# Mutating a minibinder against a Xanthobacter head-tail connector protein

The target is a head-tail connector protein from an unclassified Xanthobacter.

Target sequence: MWRFTSVAAPAIEPVSLSDARRQCNLLPDETEFDGQLGALILVARNHIEVTSGLYFGSRAVTVSSGVFSDLARLPVAPVTAVTSLSYTDAGGVEQEIPSRDYVLANHDQHGIEQSITPPPGERWPAAPSGARIILTVQAGFDPTPPDVQHAMLMWIDQAFRTREPTKVDGWTTLDSLLCNYRRGA

Starting binder: GDWEEEIEELKKMYGEEKFEILLKELKEYFEKLPKDKKGDKSDSSERQFYEALRIALVAMKSNR

Here is the predicted structure of the unmutated complex.
């Protein structure tokens, strides 16, 4: 069972304020609407992350589990780099597993189904009952896929032009595109 | 017509933890906005914050 210890904000949003200004027919230096546009970018990103179970924009994530077998299916996607993997030994001491002693495996072309395994022929260290496995990764699409970026900008433009958000069709362009990235698709 | 009811609906739909993350990010974003527009932004920044929440609610309801 995975627990999230920390999730950083992405360093760069999936779409920029400059892209949003251009999409909304604003001049590049027309920054008086950046409050609204930035809020719309945050809403769009959080929405697609909640609905897809994926991160868009790279960020550091730290998670923990009580068992090594949970590494067979990572709790975040797409993982682009493993920063560290550690566990608490029987003496309660944190032991780092060096990067040569594990492999990040991709089971699909988009990095949605991923695992971390020992190298072939190797096993995980013995972990006592109540051990804490700690995994720190970089996760999130970087760059965000262009079709997702385009759909986000279209949604931002629509929301920007209305004072009240109008009904968006029950199936949005974003949701249709995200079906290609969801697990079990 | 109180925004508190809309917030509670969002919490039920997305879960309290994920909603609090969005809320925290929005608050931090508006705190970082340039203060040279503070007069316009003090009237509109609170309105913009609540408008962002309303937009999030509509988007979440549309995708149910």
């Amino acid at each position: 069972m995975w627990r999230f210890t920390s999730v950083a904000a992405p360093a760069i949003e999936p779409v920029s304020l400059s892209d949003a200004r251009r999409q909304c027919n604003l001049l590049p230096d027309e920054t008086e609407f950046d409050g609204q546009l930035g809020a719309l970018i945050l809403v769009a990103r959080n929405h697609i992350e909640v609905t897809s179970g994926l991160y868009f924009g790279s960020r550091a994530v730290t998670v923990s589990s009580g068992v090594f077998s949970d590494l067979a299916r990572l709790p975040v996607a797409p993982v682009t780099a493993v920063t560290s993997l550690s566990y608490t030994d029987a003496g309660g001491v944190e032991q780092e597993i060096p990067s040569r002693d594990y492999v990040l495996a991709n089971h699909d072309q988009h990095g949605i189904e991923q695992s971390i395994t020992p190298p072939p022929g190797e096993r995980w260290p013995a972990a006592p009952s109540g051990a804490r496995i700690i995994l720190t990764v970089q996760a999130g699409f970087d760059p965000t896929p262009p079709d997702v970026q385009h759909a986000m900008l279209m949604w931002i433009d629509q929301a920007f032009r209305t004072r009240e958000p109008t009904k968006v069709d029950g199936w949005t362009t974003l949701d249709s595109l995200l079906c290609n990235y969801r697990r079990g698709a | 017509g109180d925004w508190e009811e809309e917030i509670e609906e969002l919490k039920k739909m997305y879960g309290e933890e994920k909603f609090e993350i969005l809320l925290k990010e929005l608050k931090e974003y508006f705190e970082k906005l340039p203060k040279d527009k503070k007069g316009d932004k003090s009237d509109s920044s609170e309105r913009q914050f609540y408008e962002a929440l309303r937009i999030a609610l509509v988007a979440m309801k549309s995708n149910r």

Every structure and binding outcome here is a computed prediction, not a measurement.

## Trial 1: L26F+R54K+I55V+A56Q

The starting binder is our template, the best design so far. Its L26, in helix 2, rests against target A39 and L42. In helix 3, I55 meets target P165, A56 meets target V43, and R54 has no lasting partner.

Note that these mutations greatly weaken predicted affinity, so we keep the template. The variant cannot be placed reliably on the target. Larger side chains at 26 and 56 may crowd the interface, but we cannot single out a cause.

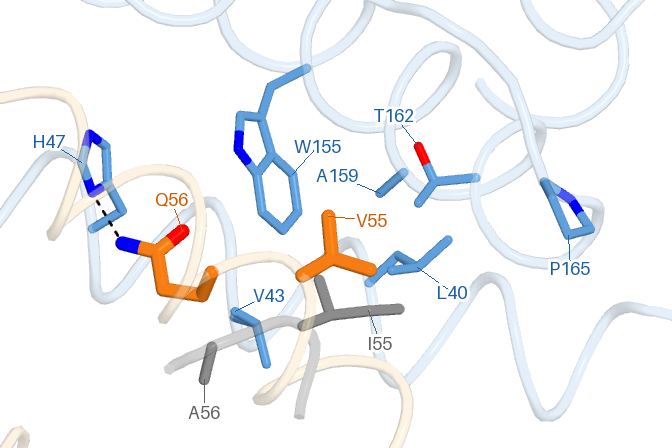
Binder I55V and A56Q near target V43, W155 and P165, with old side chains gray, new ones orange and target residues blue. Only one of the repeated predictions is pictured each time, with dashes for its possible hydrogen bonds; a bond that most other predictions lack is treated as absent in the text.

## Trial 2: Y14D+L22M+E25F+A59L

Binder Y14, in helix 1, hydrogen-bonds to target H47. L22 lies against target V43 and N46, E25 forms a salt bridge with target R45 and a hydrogen bond with N46, and A59 touches target W155.

The prediction is a much worse binder, and the template stays. No dependable pose emerges. Lost polar bonds at 14 and 25 could be responsible, although four simultaneous changes obscure the cause.

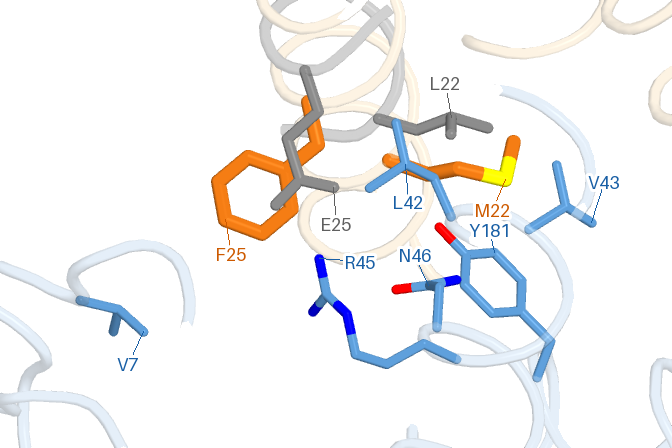
Binder E25F and L22M near target V43, R45 and N46.

## Trial 3: Y29M

Binder Y29, in helix 2, hydrogen-bonds to the backbone of target D34 and covers G35, G38 and L42.

This variant is predicted to bind more loosely than the template and is dropped. Its placement is uncertain. Glycines leave a helix backbone exposed, which probably suits a flat ring with a polar group better than flexible methionine.

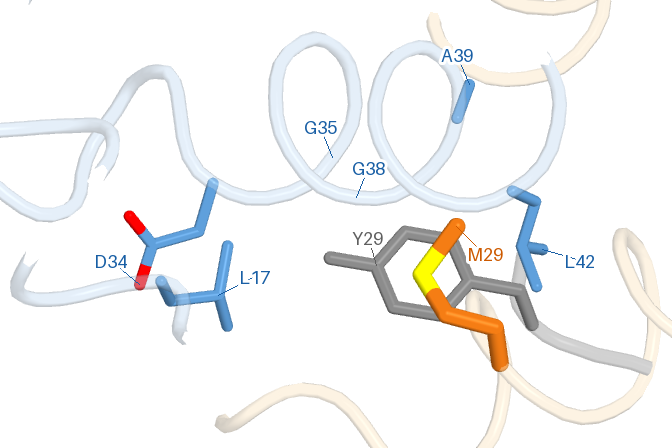
Binder Y29M near target D34, G35, G38 and L42.

## Trial 4: E25L+R54H

Binder E25 bonds to target R45 and N46, while R54 makes no consistent contact.

What this pair does to predicted binding is reduce it, so the template stands. Again the pose is unresolved. Leucine cannot hydrogen-bond through its side chain, a plausible cost beside target R45, though R54H may contribute.

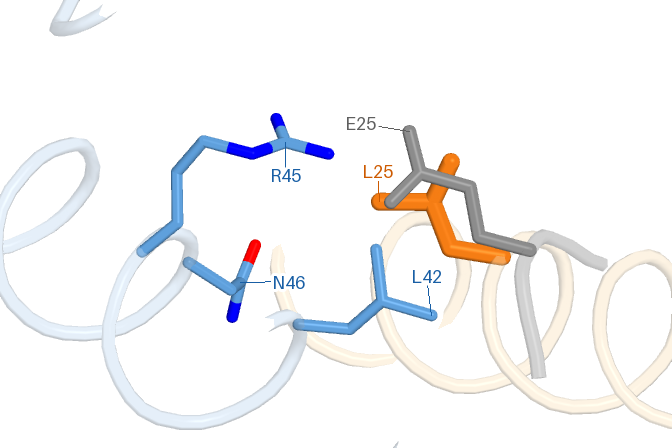
Binder E25L near target L42, R45 and N46.

## Trial 5: K18R+M60A

Binder K18, in helix 2, leans on target V50. M60, in helix 3, has no regular partner.

When introduced together, these mutations improve predicted binding and become part of the template. R18 keeps V50 and adds packing and a salt bridge with target E49, while A60 grazes target H47. Binder R54 also pairs with target E164. Arginine's reach may help, but so may removing bulk at 60.

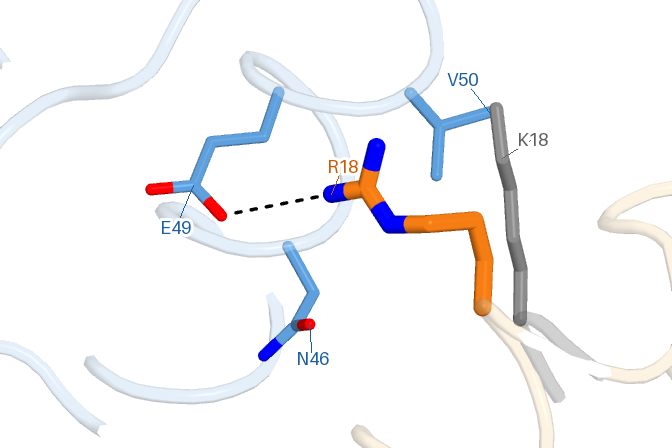
Binder K18R near target N46, E49 and V50.

## Trial 6: E25G+F30Y

Besides its bonds to target R45 and N46, binder E25 now lies against L42. F30, also in helix 2, covers target G35 and A39.

Note the large drop in predicted affinity, which leaves the template in place. G25 loses both bonds and hardly reaches L42. Y30 keeps its packing and adds a hydrogen bond to the backbone of target G35. Glycine is the likelier liability, since it also tends to destabilize helices.

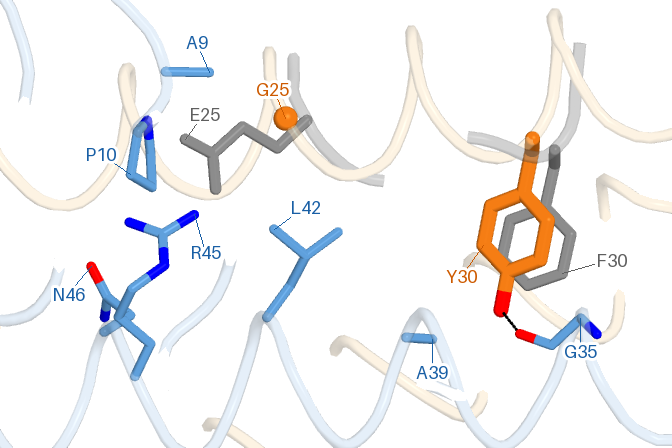
Binder E25G and F30Y near target G35, A39, L42, R45 and N46.

## Trial 7: L33Q+N63K

Binder L33, in a loop, touches target G35. N63, at the end of helix 3, touches target H47.

This is predicted to be a neutral change, and we do not adopt it. Q33 still meets G35, while K63 has no stable contact. Both positions seem peripheral.

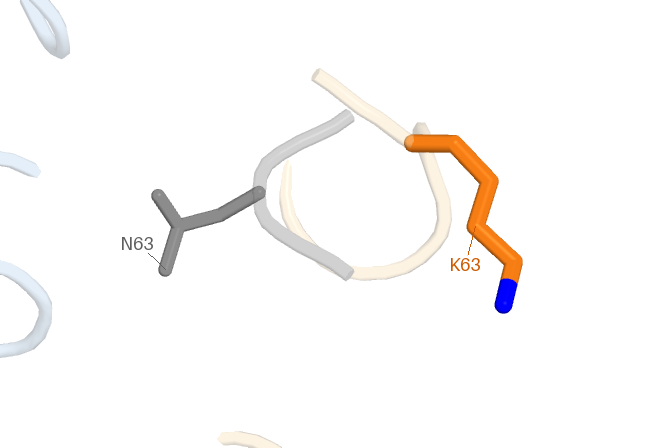
Binder N63K, with the old binder laid onto the new pose and no target residue close enough to draw.

## Trial 8: I55V+V58W

In helix 3 of the template, I55 sits against target L40 and W155, and V58 against target P165.

The variant is expected to bind on par with the template, which we retain. V55 keeps W155 but loses L40, while W58 spreads across target E164, P165 and T166. A gain may offset a loss, or neither may matter much.

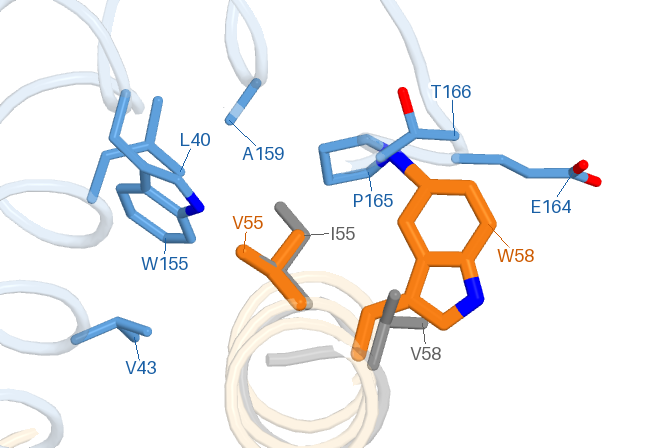
Binder V58W and I55V near target L40, W155, E164, P165 and T166.

## Trial 9: Y29M+I55T

Binder Y29 bonds to the backbone of target D34 and covers G35, G38 and L42. I55 contacts target L40 and W155.

What these mutations do to predicted binding is reduce it sharply, and they are discarded. The binder shifts. M29 touches target G38, A39 and L42 without the hydrogen bond, T55 only skims target W155, A159 and R163, and binder R54 and V58 lose their contacts. Y29M was unfavorable alone, and polar threonine in a hydrophobic patch may compound the loss.

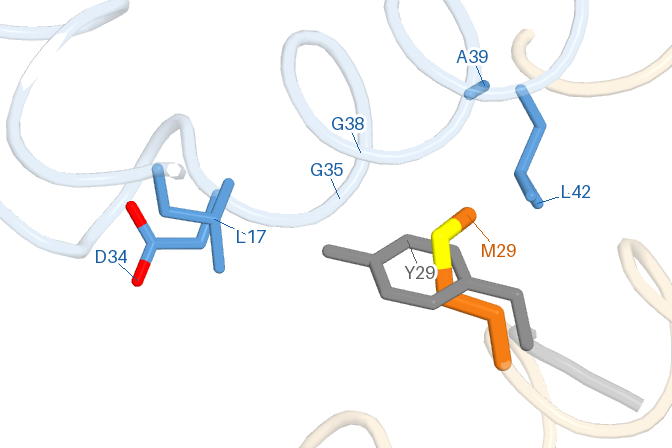
Binder Y29M beside target D34, G35, G38, A39 and L42.

## Trial 10: Y29V

Here binder Y29, with its backbone bond to target D34 and its packing over G35 and G38, changes alone.

When introduced into the template, valine severely impairs predicted binding, so tyrosine stays. No trustworthy pose is found. Short, branched valine probably cannot cover this surface, and its side chain offers no hydrogen bond.

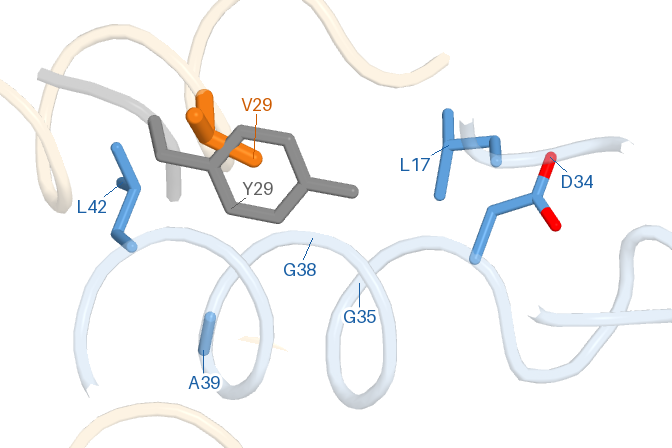
Binder Y29V near target D34, G35, G38 and L42.

## Trial 11: A59L

In the template, binder A59 touches target W171.

Note that A59L improves predicted affinity, giving a new template. L59 reaches target H47, W155 and W171, apparently filling space among these rings, although the salt bridge from binder R54 to target E164 disappears. Trial 2 included the same mutation, which shows how a poor combination can conceal a useful change.

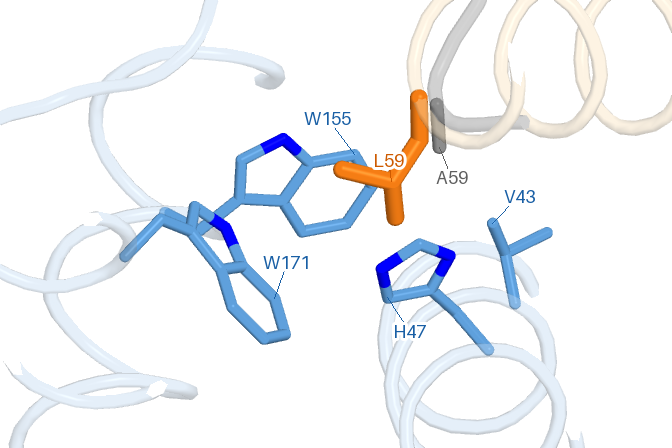
Binder A59L near target H47, W155 and W171.

## Trial 12: A60S

Binder A60 makes only glancing contact with target H47.

Serine is predicted to give a far worse binder, so alanine remains. S60 likewise just brushes H47, but the pose moves and binder I55 loses target P165. The local contacts do not explain so large an effect.

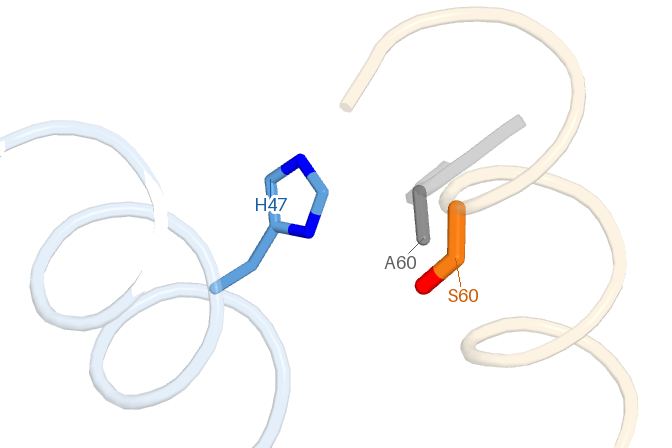
Binder A60S near target H47, with the old binder laid onto the new pose.

## Trial 13: L22M+S62H

Binder L22 rests on target N46, and S62, late in helix 3, scarcely reaches target K167.

This variant is predicted to bind much more loosely than the template and is set aside. M22 keeps N46, while H62 meets target W171 and hydrogen-bonds to D175. Binder Y14 gains a bond to target H47, but I55 loses target P165. Histidine may nudge helix 3 away, though the cause is unclear. Added contacts do not guarantee a better prediction.

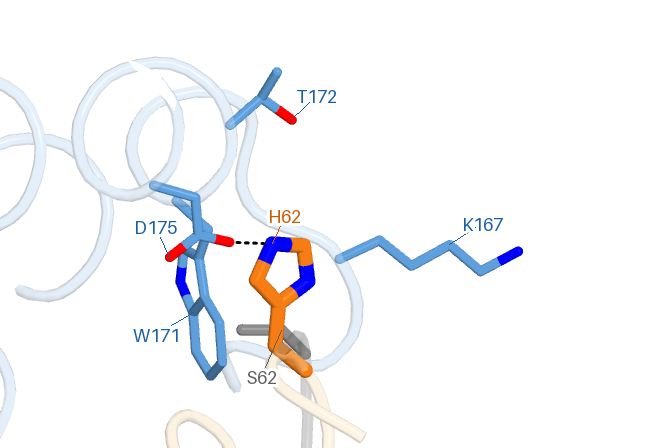
Binder S62H near target K167, W171 and D175.

## Trial 14: L22F+A52M

Binder L22 contacts target N46, while A52, in helix 3, only just reaches target A39 and V43.

What this pair does to predicted binding is improve it, and we carry both forward. F22 covers target L42, V43 and N46, and M52 reaches target A39, L40 and V43. Some neighboring contacts rearrange, and binder E25 loses its bond to N46. Both larger side chains plausibly fill gaps around target V43, but their contributions cannot be separated.

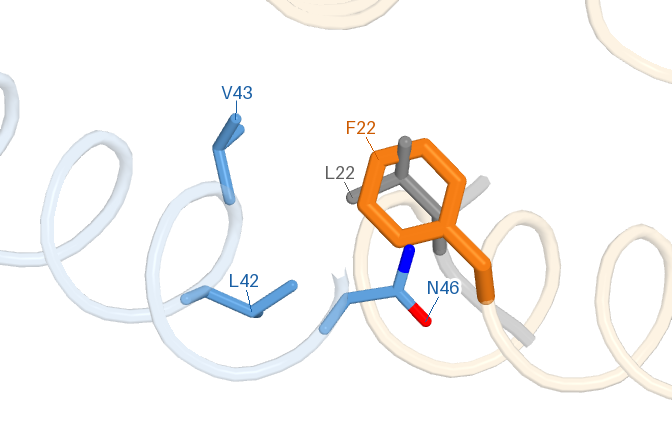
Binder L22F near target L42, V43 and N46.

## Trial 15: Y29H

Binder Y29 now hydrogen-bonds to the backbone of target D34, G35 and A39, and lies over G35, G38, A39 and L42.

When introduced into the template, histidine has essentially no effect on predicted binding, so we keep tyrosine. H29 preserves the packing and the bonds to G35 and A39. Set beside methionine and valine, this suggests that the site favors a ring capable of hydrogen bonding.

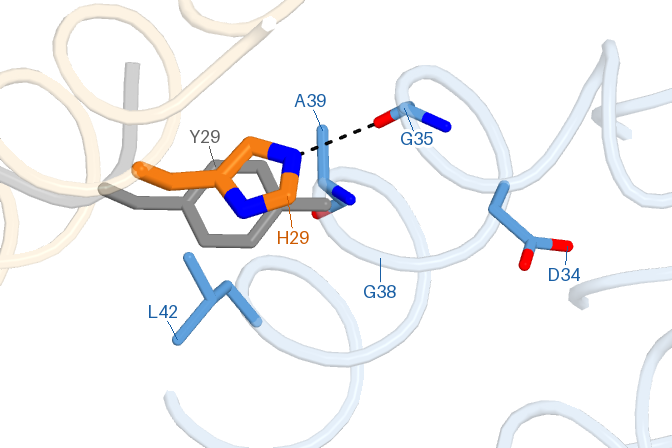
Binder Y29H near target G35, G38, A39 and L42.

## Trial 16: G1S+W3R+E25Q+K38G

Binder G1 and W3 have no persistent contacts, and K38, in a loop, grazes target E32. E25 touches target A9 and L42 and pairs with R45, but also lies near the negatively charged target E13.

Note that this set improves predicted affinity and becomes the template. S1, R3 and G38 make no steady contact. Q25 keeps A9 and hydrogen-bonds to target R45 and the backbone of V7 and A8. A neutral amide may avoid repulsion from E13 while retaining polar bonds, although E25Q is never tested alone.

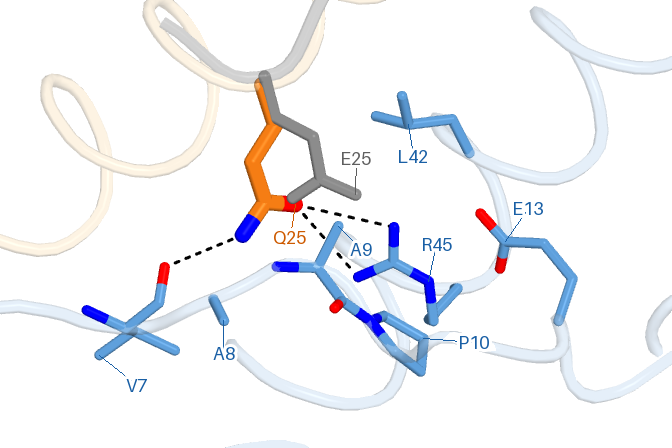
Binder E25Q near target V7, A8, E13 and R45.

## The best design

The trial 16 variant is the best overall, with a confidently modelled interface and far better predicted binding than the start. It carries G1S+W3R+K18R+L22F+E25Q+K38G+A52M+A59L+M60A.

Final binder: SDREEEIEELKKMYGEERFEIFLKQLKEYFEKLPKDKGGDKSDSSERQFYEMLRIALVLAKSNR

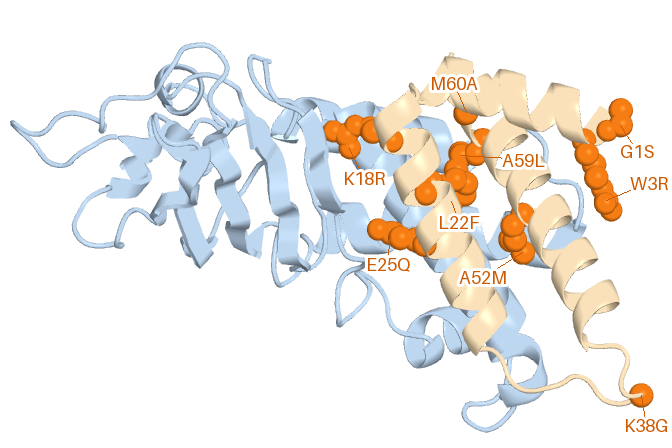
The final complex, with the target pale blue, the binder pale orange and side chains that differ from the start as orange spheres.

## What this target wants

The predictions favor a hydrophobic center, with binder F22 and M52 around target V43, and I55 against target L40, W155 and P165. Leucine at 59, among target H47, W155 and W171, is the one gain traced to a single mutation.

Around this center, they favor a hydrogen-bonding ring at binder position 29, tyrosine or histidine, over target G35 and G38. Position 25 appears to suit a polar side chain that reaches target R45, with glutamine in the best design. Binder Y14 and R18 cover target V50, while positions 33 and 63 seem tolerant.

The predictions disfavor methionine or valine at 29 and serine at 60. With less certainty, because they appear only in combinations, they also argue against glycine or hydrophobic residues at 25, threonine at 55, methionine at 22 and histidine at 62.